Designing a minibinder for a putative pre-16S rRNA nuclease

The target is a putative pre-16S rRNA nuclease from Chloroflexota: MRVLALDPGERRIGIAISDPTGTVARPLRTLVRKSKEDDLNTIASLVAEHDVGLVVIGQPLSLDGTKGPQARRIARYALALADHLPVPLVSWDERFTTAEAEEILHQNRRKKKNTPGLDAVAAAVILQRYLDSRSDE

The starting binder has 90 residues: QKLSLLEKLIILIRIILNDLKEYPDFINEKALDELTKIIVEAIKEVKEGKFSEETRKKIKDFFDKNLKDKAEKYWYLFMLYRFFSKLAKQ

Predicted starting complex, target first:
Amino acid sequence: MRVLALDPGERRIGIAISDPTGTVARPLRTLVRKSKEDDLNTIASLVAEHDVGLVVIGQPLSLDGTKGPQARRIARYALALADHLPVPLVSWDERFTTAEAEEILHQNRRKKKNTPGLDAVAAAVILQRYLDSRSDE
Amino acid sequence: QKLSLLEKLIILIRIILNDLKEYPDFINEKALDELTKIIVEAIKEVKEGKFSEETRKKIKDFFDKNLKDKAEKYWYLFMLYRFFSKLAKQ
């Protein structure tokens, strides 16, 4: 089944999608946030369009596993999204990313240059780590 | 049904090649041939348990030259390095 991943920021949501076998992630798009309802409807349309069976949302926990303000905001967003979607939604723990994944994610959050699509790339990194954790690691 | 690392890499390569067809102004047949040769060379190297800095640089230089302003190059580099590194350790 296809898996969709979300990396919600304050102004943008990075979106990634898997192949039909749920094996390899790729960046899909960057969603510029509007209203909460508009954002939820856009995500639901993507789920329907791509026949998505599962949505994953990244959970930026502290190394000790506690939630900070960003993680709490994402958890509230995940609840609203779960109520809106016709498919399951799971949160996935990001505490131990690789150095390469962390570099990409860090640049996305601190952008000095506007490189379009980095939000979607960060979402794809999150999704690929999730898919790998399910298969053989 | 568990896919091998090589099967996953083949899926990734197909996705990358299909995506690159969406950039006809930046990627031509000569560039696609160059990428194919680099990937074939990398596959041969990783089957011998190696993923050298020279091969990493060839991959990076290809994407930096052909996709320098596209965020997708970071994803392609991340994914290719990840799977080639895992294959070399297998």

The site spans a target loop and strand, from Asp19 to Pro27, and the helices bearing Glu100, Ile104, Val125, Gln128 and Asp132. Binder helix 1 lies against target Thr23 and Val24, while binder helix 4 meets the strand and helices. All structures and effects on binding here come from computational prediction, not laboratory measurement. Each trial makes substitutions in the baseline, the best design so far.

Can you judge whether K8Y, I11H, A71T and F78I make a better or a worse binder?

Result: A far worse binder is predicted, with no reliable placement on the target. In the baseline, binder Phe78 covers target Glu100, Ala101, Ile104 and Val125, and binder Lys8 hydrogen-bonds to target Ser135. Losing that ring or that amine may contribute.

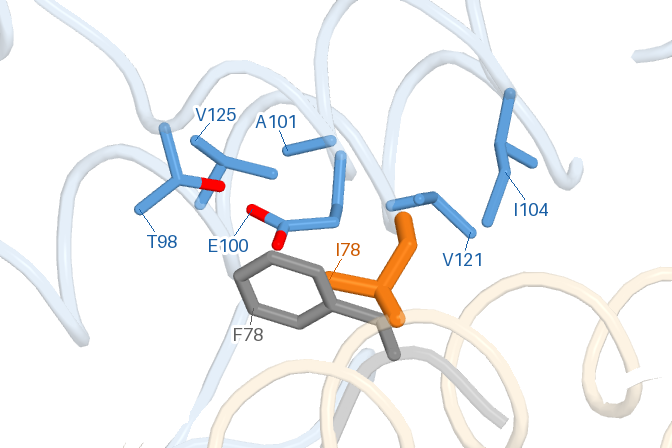
F78I is shown near target Glu100, Ile104 and Val125, with the old side chain gray, the new one orange and target residues blue. The close-ups each come from a single predicted structure, whose polar contacts are dashed; some don't hold up in repeat predictions, and the text doesn't count them.

Which way do L3H, D19W, W75V and M79G shift affinity?

Result: Sharply downward in the prediction, leaving the binding geometry uncertain. Binder Trp75 normally nestles among target Ala25, Arg26, Pro27, Val121 and Ala124, hydrogen-bonding to the Ala25 backbone. Valine's small side chain cannot make that bond, and glycine offers nothing to replace binder Met79 against target Gln128.

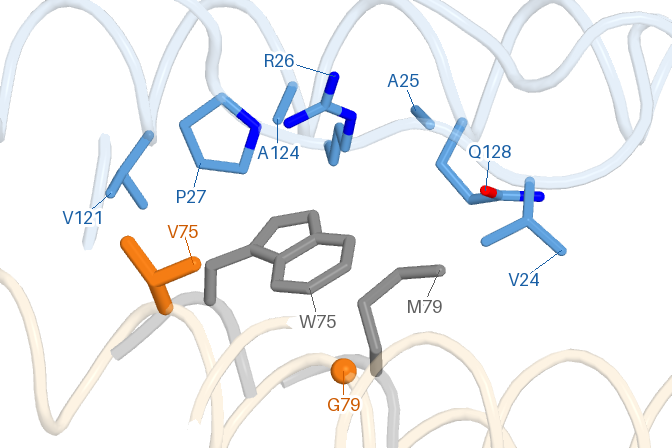
W75V and M79G are overlaid on the baseline pose near target Ala25, Pro27 and Gln128.

Do A71P, Y74K, F78Y and F83Y give better affinity than the baseline has?

Result: Yes, predicted affinity is better, and all four are carried forward. Binder Pro71 keeps the contact with target Gly117, and binder Tyr83 stays peripheral. Binder Lys74 only grazes target Ile104 and His106, where tyrosine rested against Ile104 and Leu118. Binder Tyr78 retains just target Ile104, and binder Lys86 loses its salt bridge to target Asp132. These thinner contacts do not explain the gain.

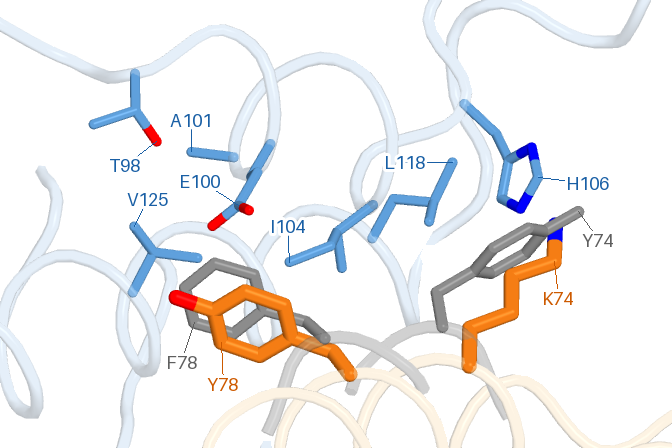
Y74K and F78Y appear beside target Glu100, Ile104, His106 and Leu118.

Do I11A, W75I, Y78F and S85Y make this a better or a worse binder?

Result: A much worse one is expected, and no dependable complex emerges. Binder Ile11 had leaned on target Asp19, Thr23 and Val24, while binder Trp75 bridged the target's strand and a helix. Shrinking both probably leaves too little side chain to fill these spaces.

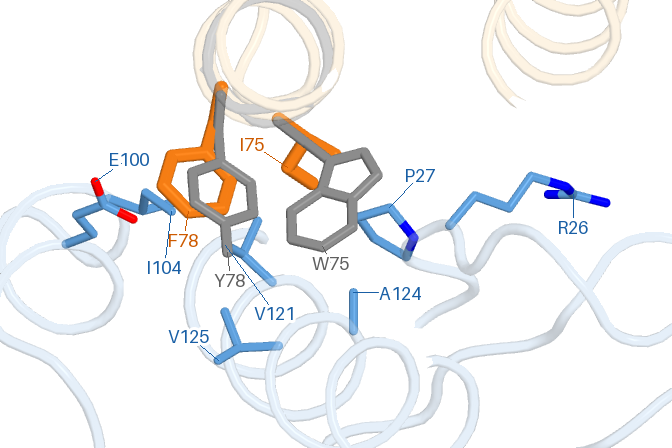
W75I and Y78F are overlaid on the baseline pose near target Pro27, Ile104 and Val125.

In which direction does affinity move with L3M, K8I, I11M and Y83F?

Result: Downward; predicted affinity drops. Binder Met11 keeps isoleucine's partners, but binder Ile8 cannot hydrogen-bond to target Ser135, and binder Met3 only brushes target Thr23. Binder Leu12 and Trp75 also lose some packing. New contacts, including binder Phe83 against target Gln128, apparently do not compensate.

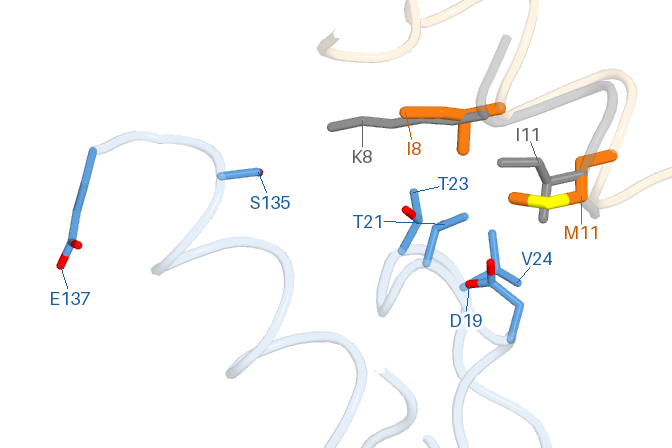
I11M and K8I appear with target Thr23, Val24 and Ser135.

Do L5V, M79R, R82Q and K86M improve on the baseline's affinity?

Result: No, computed affinity is poorer. Binder Arg79 still lies against target Gln128, but neutral Gln82 gives up the binder's salt bridge to target Asp132, a plausible cost. The bond from binder Lys8 to target Ser135 also disappears.

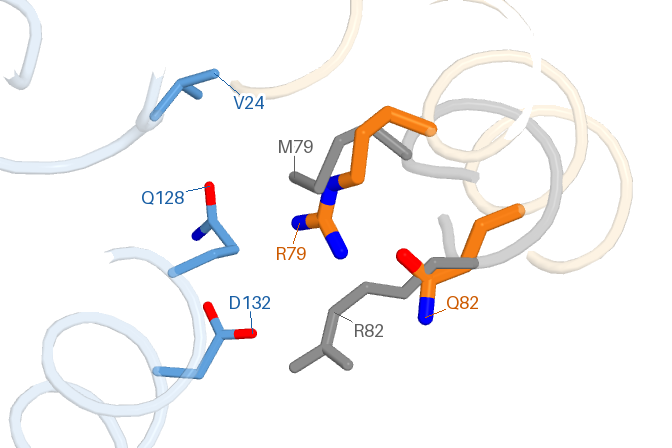
M79R and R82Q appear with target Val24, Gln128 and Asp132.

Would you expect a better or a worse binder from L32M, L35F, K57N and L77V?

Result: A far better binder is predicted, and all four join the baseline. These positions, in binder helices 2, 3 and 4, make no lasting target contact before or after, so direct contacts cannot explain the gain. Altered packing within the binder may position helix 4 more favorably. In this new baseline, binder Lys74 hydrogen-bonds to the backbone of target Leu105, and binder Tyr78 to target Glu100.

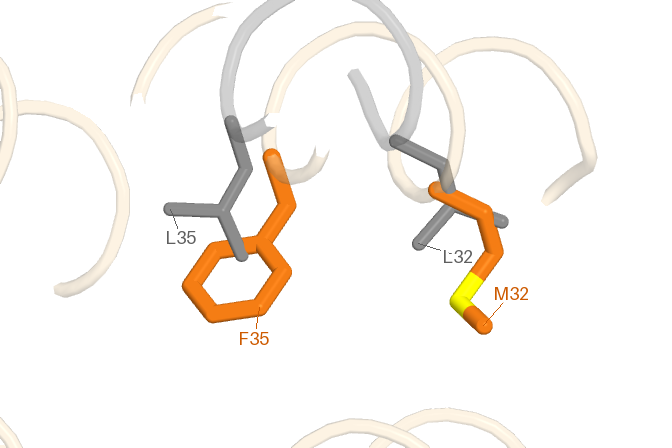
L32M and L35F are shown with no target residue close enough to draw.

Which way does affinity go with K8W, L12Y, D19K and K74E?

Result: Steeply downward by prediction, with no trustworthy bound arrangement. Both binder lysines that bonded to target Ser135 and Leu105 are gone. Glutamate at binder position 74 cannot donate a hydrogen bond to a backbone carbonyl, and the larger rings on helix 1 may crowd target Thr23 and Val24.

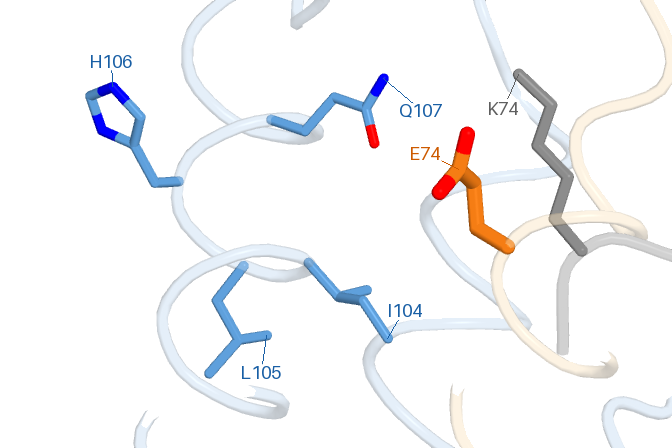
K74E appears beside target Ile104, Leu105, His106 and Gln107.

Do K8E, I11V, K74Y and Y78F give better affinity than the baseline?

Result: No, modelled affinity is far poorer. The binder shifts, and its Tyr74 and Phe78 find packing that includes target Ile104 and Val125 respectively. However, the hydrogen bonds to target Ser135, Leu105 and Glu100 vanish, and binder residues 3, 11, 12 and 15 lose their hold on the target loop. The new packing seems a poor exchange.

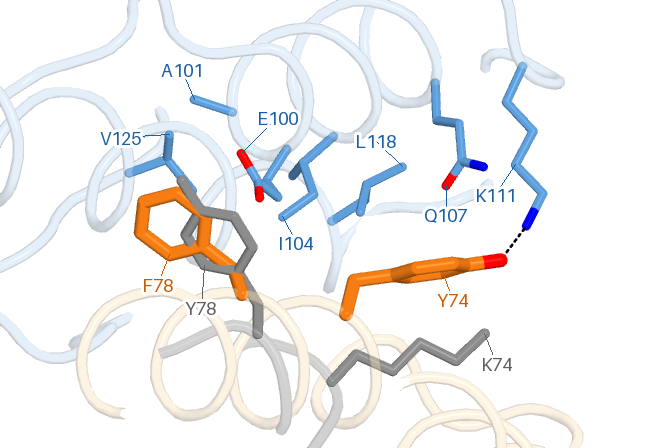
Y78F and K74Y appear with target Glu100, Ile104, Leu118 and Val125.

Is the binder better or worse with L6V, D19Y, M79L and R82K?

Result: Much worse, as computed. Binder Leu79 only skims target Gln128, where methionine packed, and binder Lys82 fails to keep the salt bridge to target Asp132, although binder Lys8 picks one up. This suggests that charge alone cannot replace arginine's reach and broad bonding group.

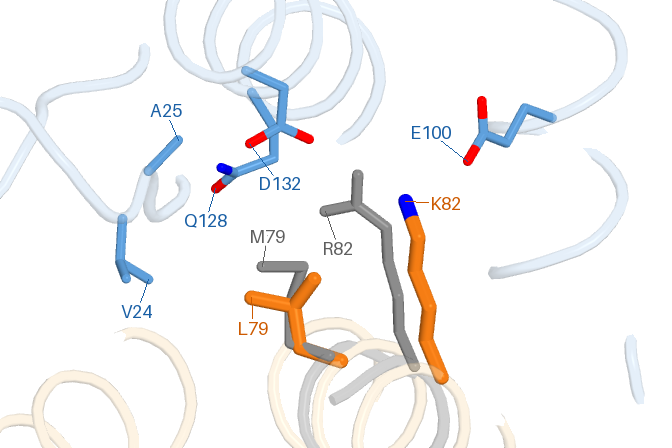
M79L and R82K appear with target Val24, Gln128 and Asp132.

Where do I15T, D19E, P71A and Y83E send affinity?

Result: In neither direction; predicted affinity is about unchanged, and the baseline stays. Binder Thr15 loosens its contact with target Asp19 and Val24, while binder Ala71 keeps target Gly117 but loses Pro116. The longer binder Glu19 forms a salt bridge with target Arg26, which may offset those losses.

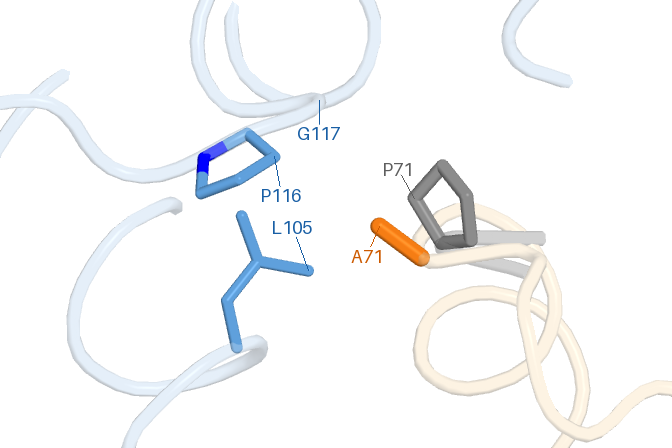
P71A appears beside target Leu105, Pro116 and Gly117.

Do I11V, L12H, K74R and R82M raise affinity above the baseline's?

Result: No, predicted affinity is much poorer. The binder moves, and its His12 gains a hydrogen bond to target Gln128. Yet binder Met82 cannot form a salt bridge with target Asp132, and the bonds from binder positions 74 and 78 to target Leu105 and Glu100 are lost. New salt bridges elsewhere appear insufficient.

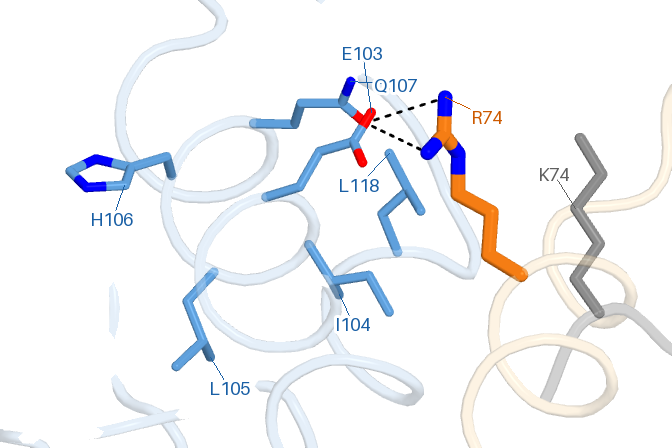
K74R appears with target Ile104, Leu105 and Leu118.

Can you tell whether L3F, I11W, Y78W and R82K make a better or a worse binder?

Result: A far worse one is predicted, and its position on the target is unresolved. Binder Leu3 and Ile11 had fitted against target Thr23, where aromatic rings may be too bulky. Tryptophan at binder position 78 also removes the hydroxyl suited to target Glu100.

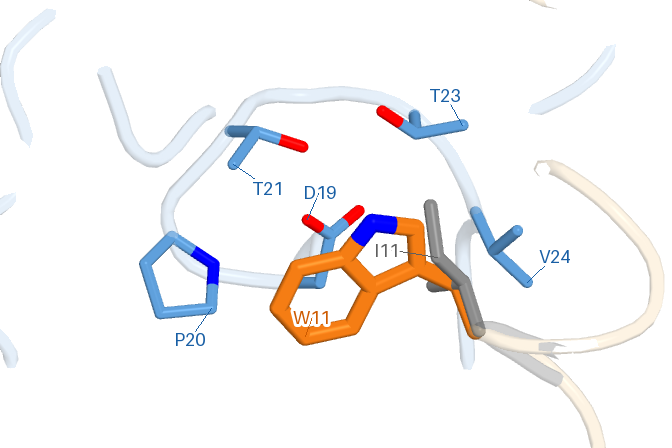
I11W appears beside target Asp19, Thr23 and Val24.

Which way do D19L, K74L, Y76E and M79I move affinity?

Result: Far downward in the computation, which yields no convincing complex. Leucine lacks the amine that binder Lys74 offered the backbone of target Leu105, and branched isoleucine may fit target Gln128 less well than the binder's flexible Met79.

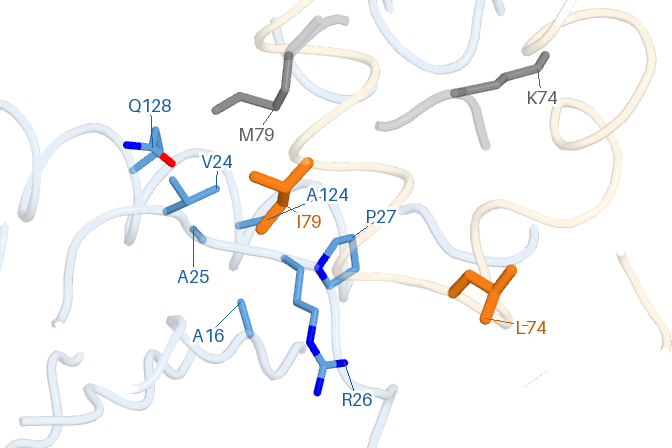
M79I and K74L are overlaid on the baseline pose, with target Val24, Ala25 and Gln128.

Do L3F, K8M, I11A and Y78G give better affinity than the baseline has?

Result: No, expected affinity is far poorer, and the binder cannot be placed reliably. The substitutions alter three binder contacts with target Thr23 and remove the ring that met target Ile104, probably weakening both sides of the interface together.

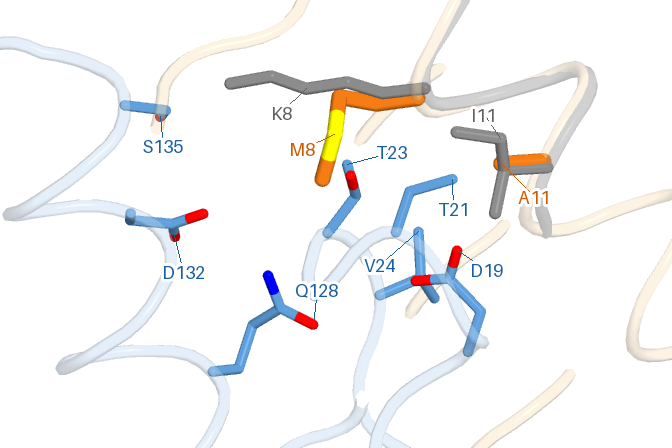
I11A and K8M are overlaid on the baseline pose near target Thr23, Val24 and Ser135.

Do E7D, I15L, K74Y and Y78F produce a better or a worse binder?

Result: A much worse binder, by prediction. Packing persists, with binder Leu15 on target Val24 and Arg26, binder Tyr74 on target Asn108 and Leu118, and binder Phe78 on target Ile104. The hydrogen bonds to target Leu105 and Glu100 are again missing, suggesting that this region rewards specific polar contacts.

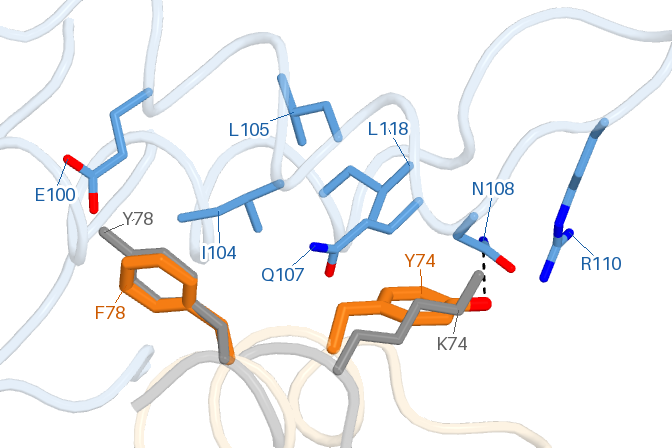
K74Y and Y78F appear with target Glu100, Ile104, Leu105 and Leu118.

The best design overall, predicted to be far better than the start and with a confidently modelled interface, carries L32M, L35F, K57N, A71P, Y74K, L77V, F78Y and F83Y: QKLSLLEKLIILIRIILNDLKEYPDFINEKAMDEFTKIIVEAIKEVKEGKFSEETRNKIKDFFDKNLKDKPEKKWYVYMLYRYFSKLAKQ

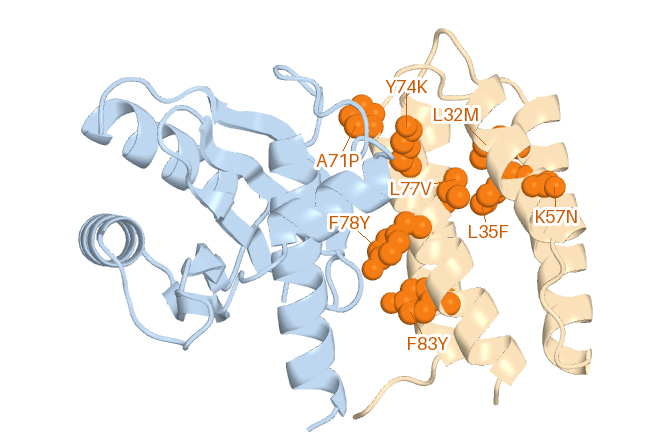
The final complex shows the target in pale blue and the binder in pale orange, with side chains that differ from the start as orange spheres.

What does this target want from a binder? Because substitutions always come in groups here, each preference is an inference. On binder helix 4, the predictions favor a large Trp75 bonded to the backbone of target Ala25, a flexible Met79 against target Gln128, and Arg82 paired with target Asp132. They also favor hydrogen-bond donors, binder Lys74 and Tyr78, facing target Leu105 and Glu100. Over target Thr23 and Val24, they favor the binder's medium-sized aliphatic Leu3, Ile11 and Leu12, with its Lys8 reaching target Ser135.

Binder positions 15, 19, 71 and 83 seem to tolerate some change, and away from the interface the predictions favor binder Met32, Phe35, Asn57 and Val77 as a set. They argue against shrinking binder Trp75 or Ile11, replacing its Arg82, putting bulky rings against the target loop, or trading the hydrogen bonds at binder positions 74 and 78 for packing alone.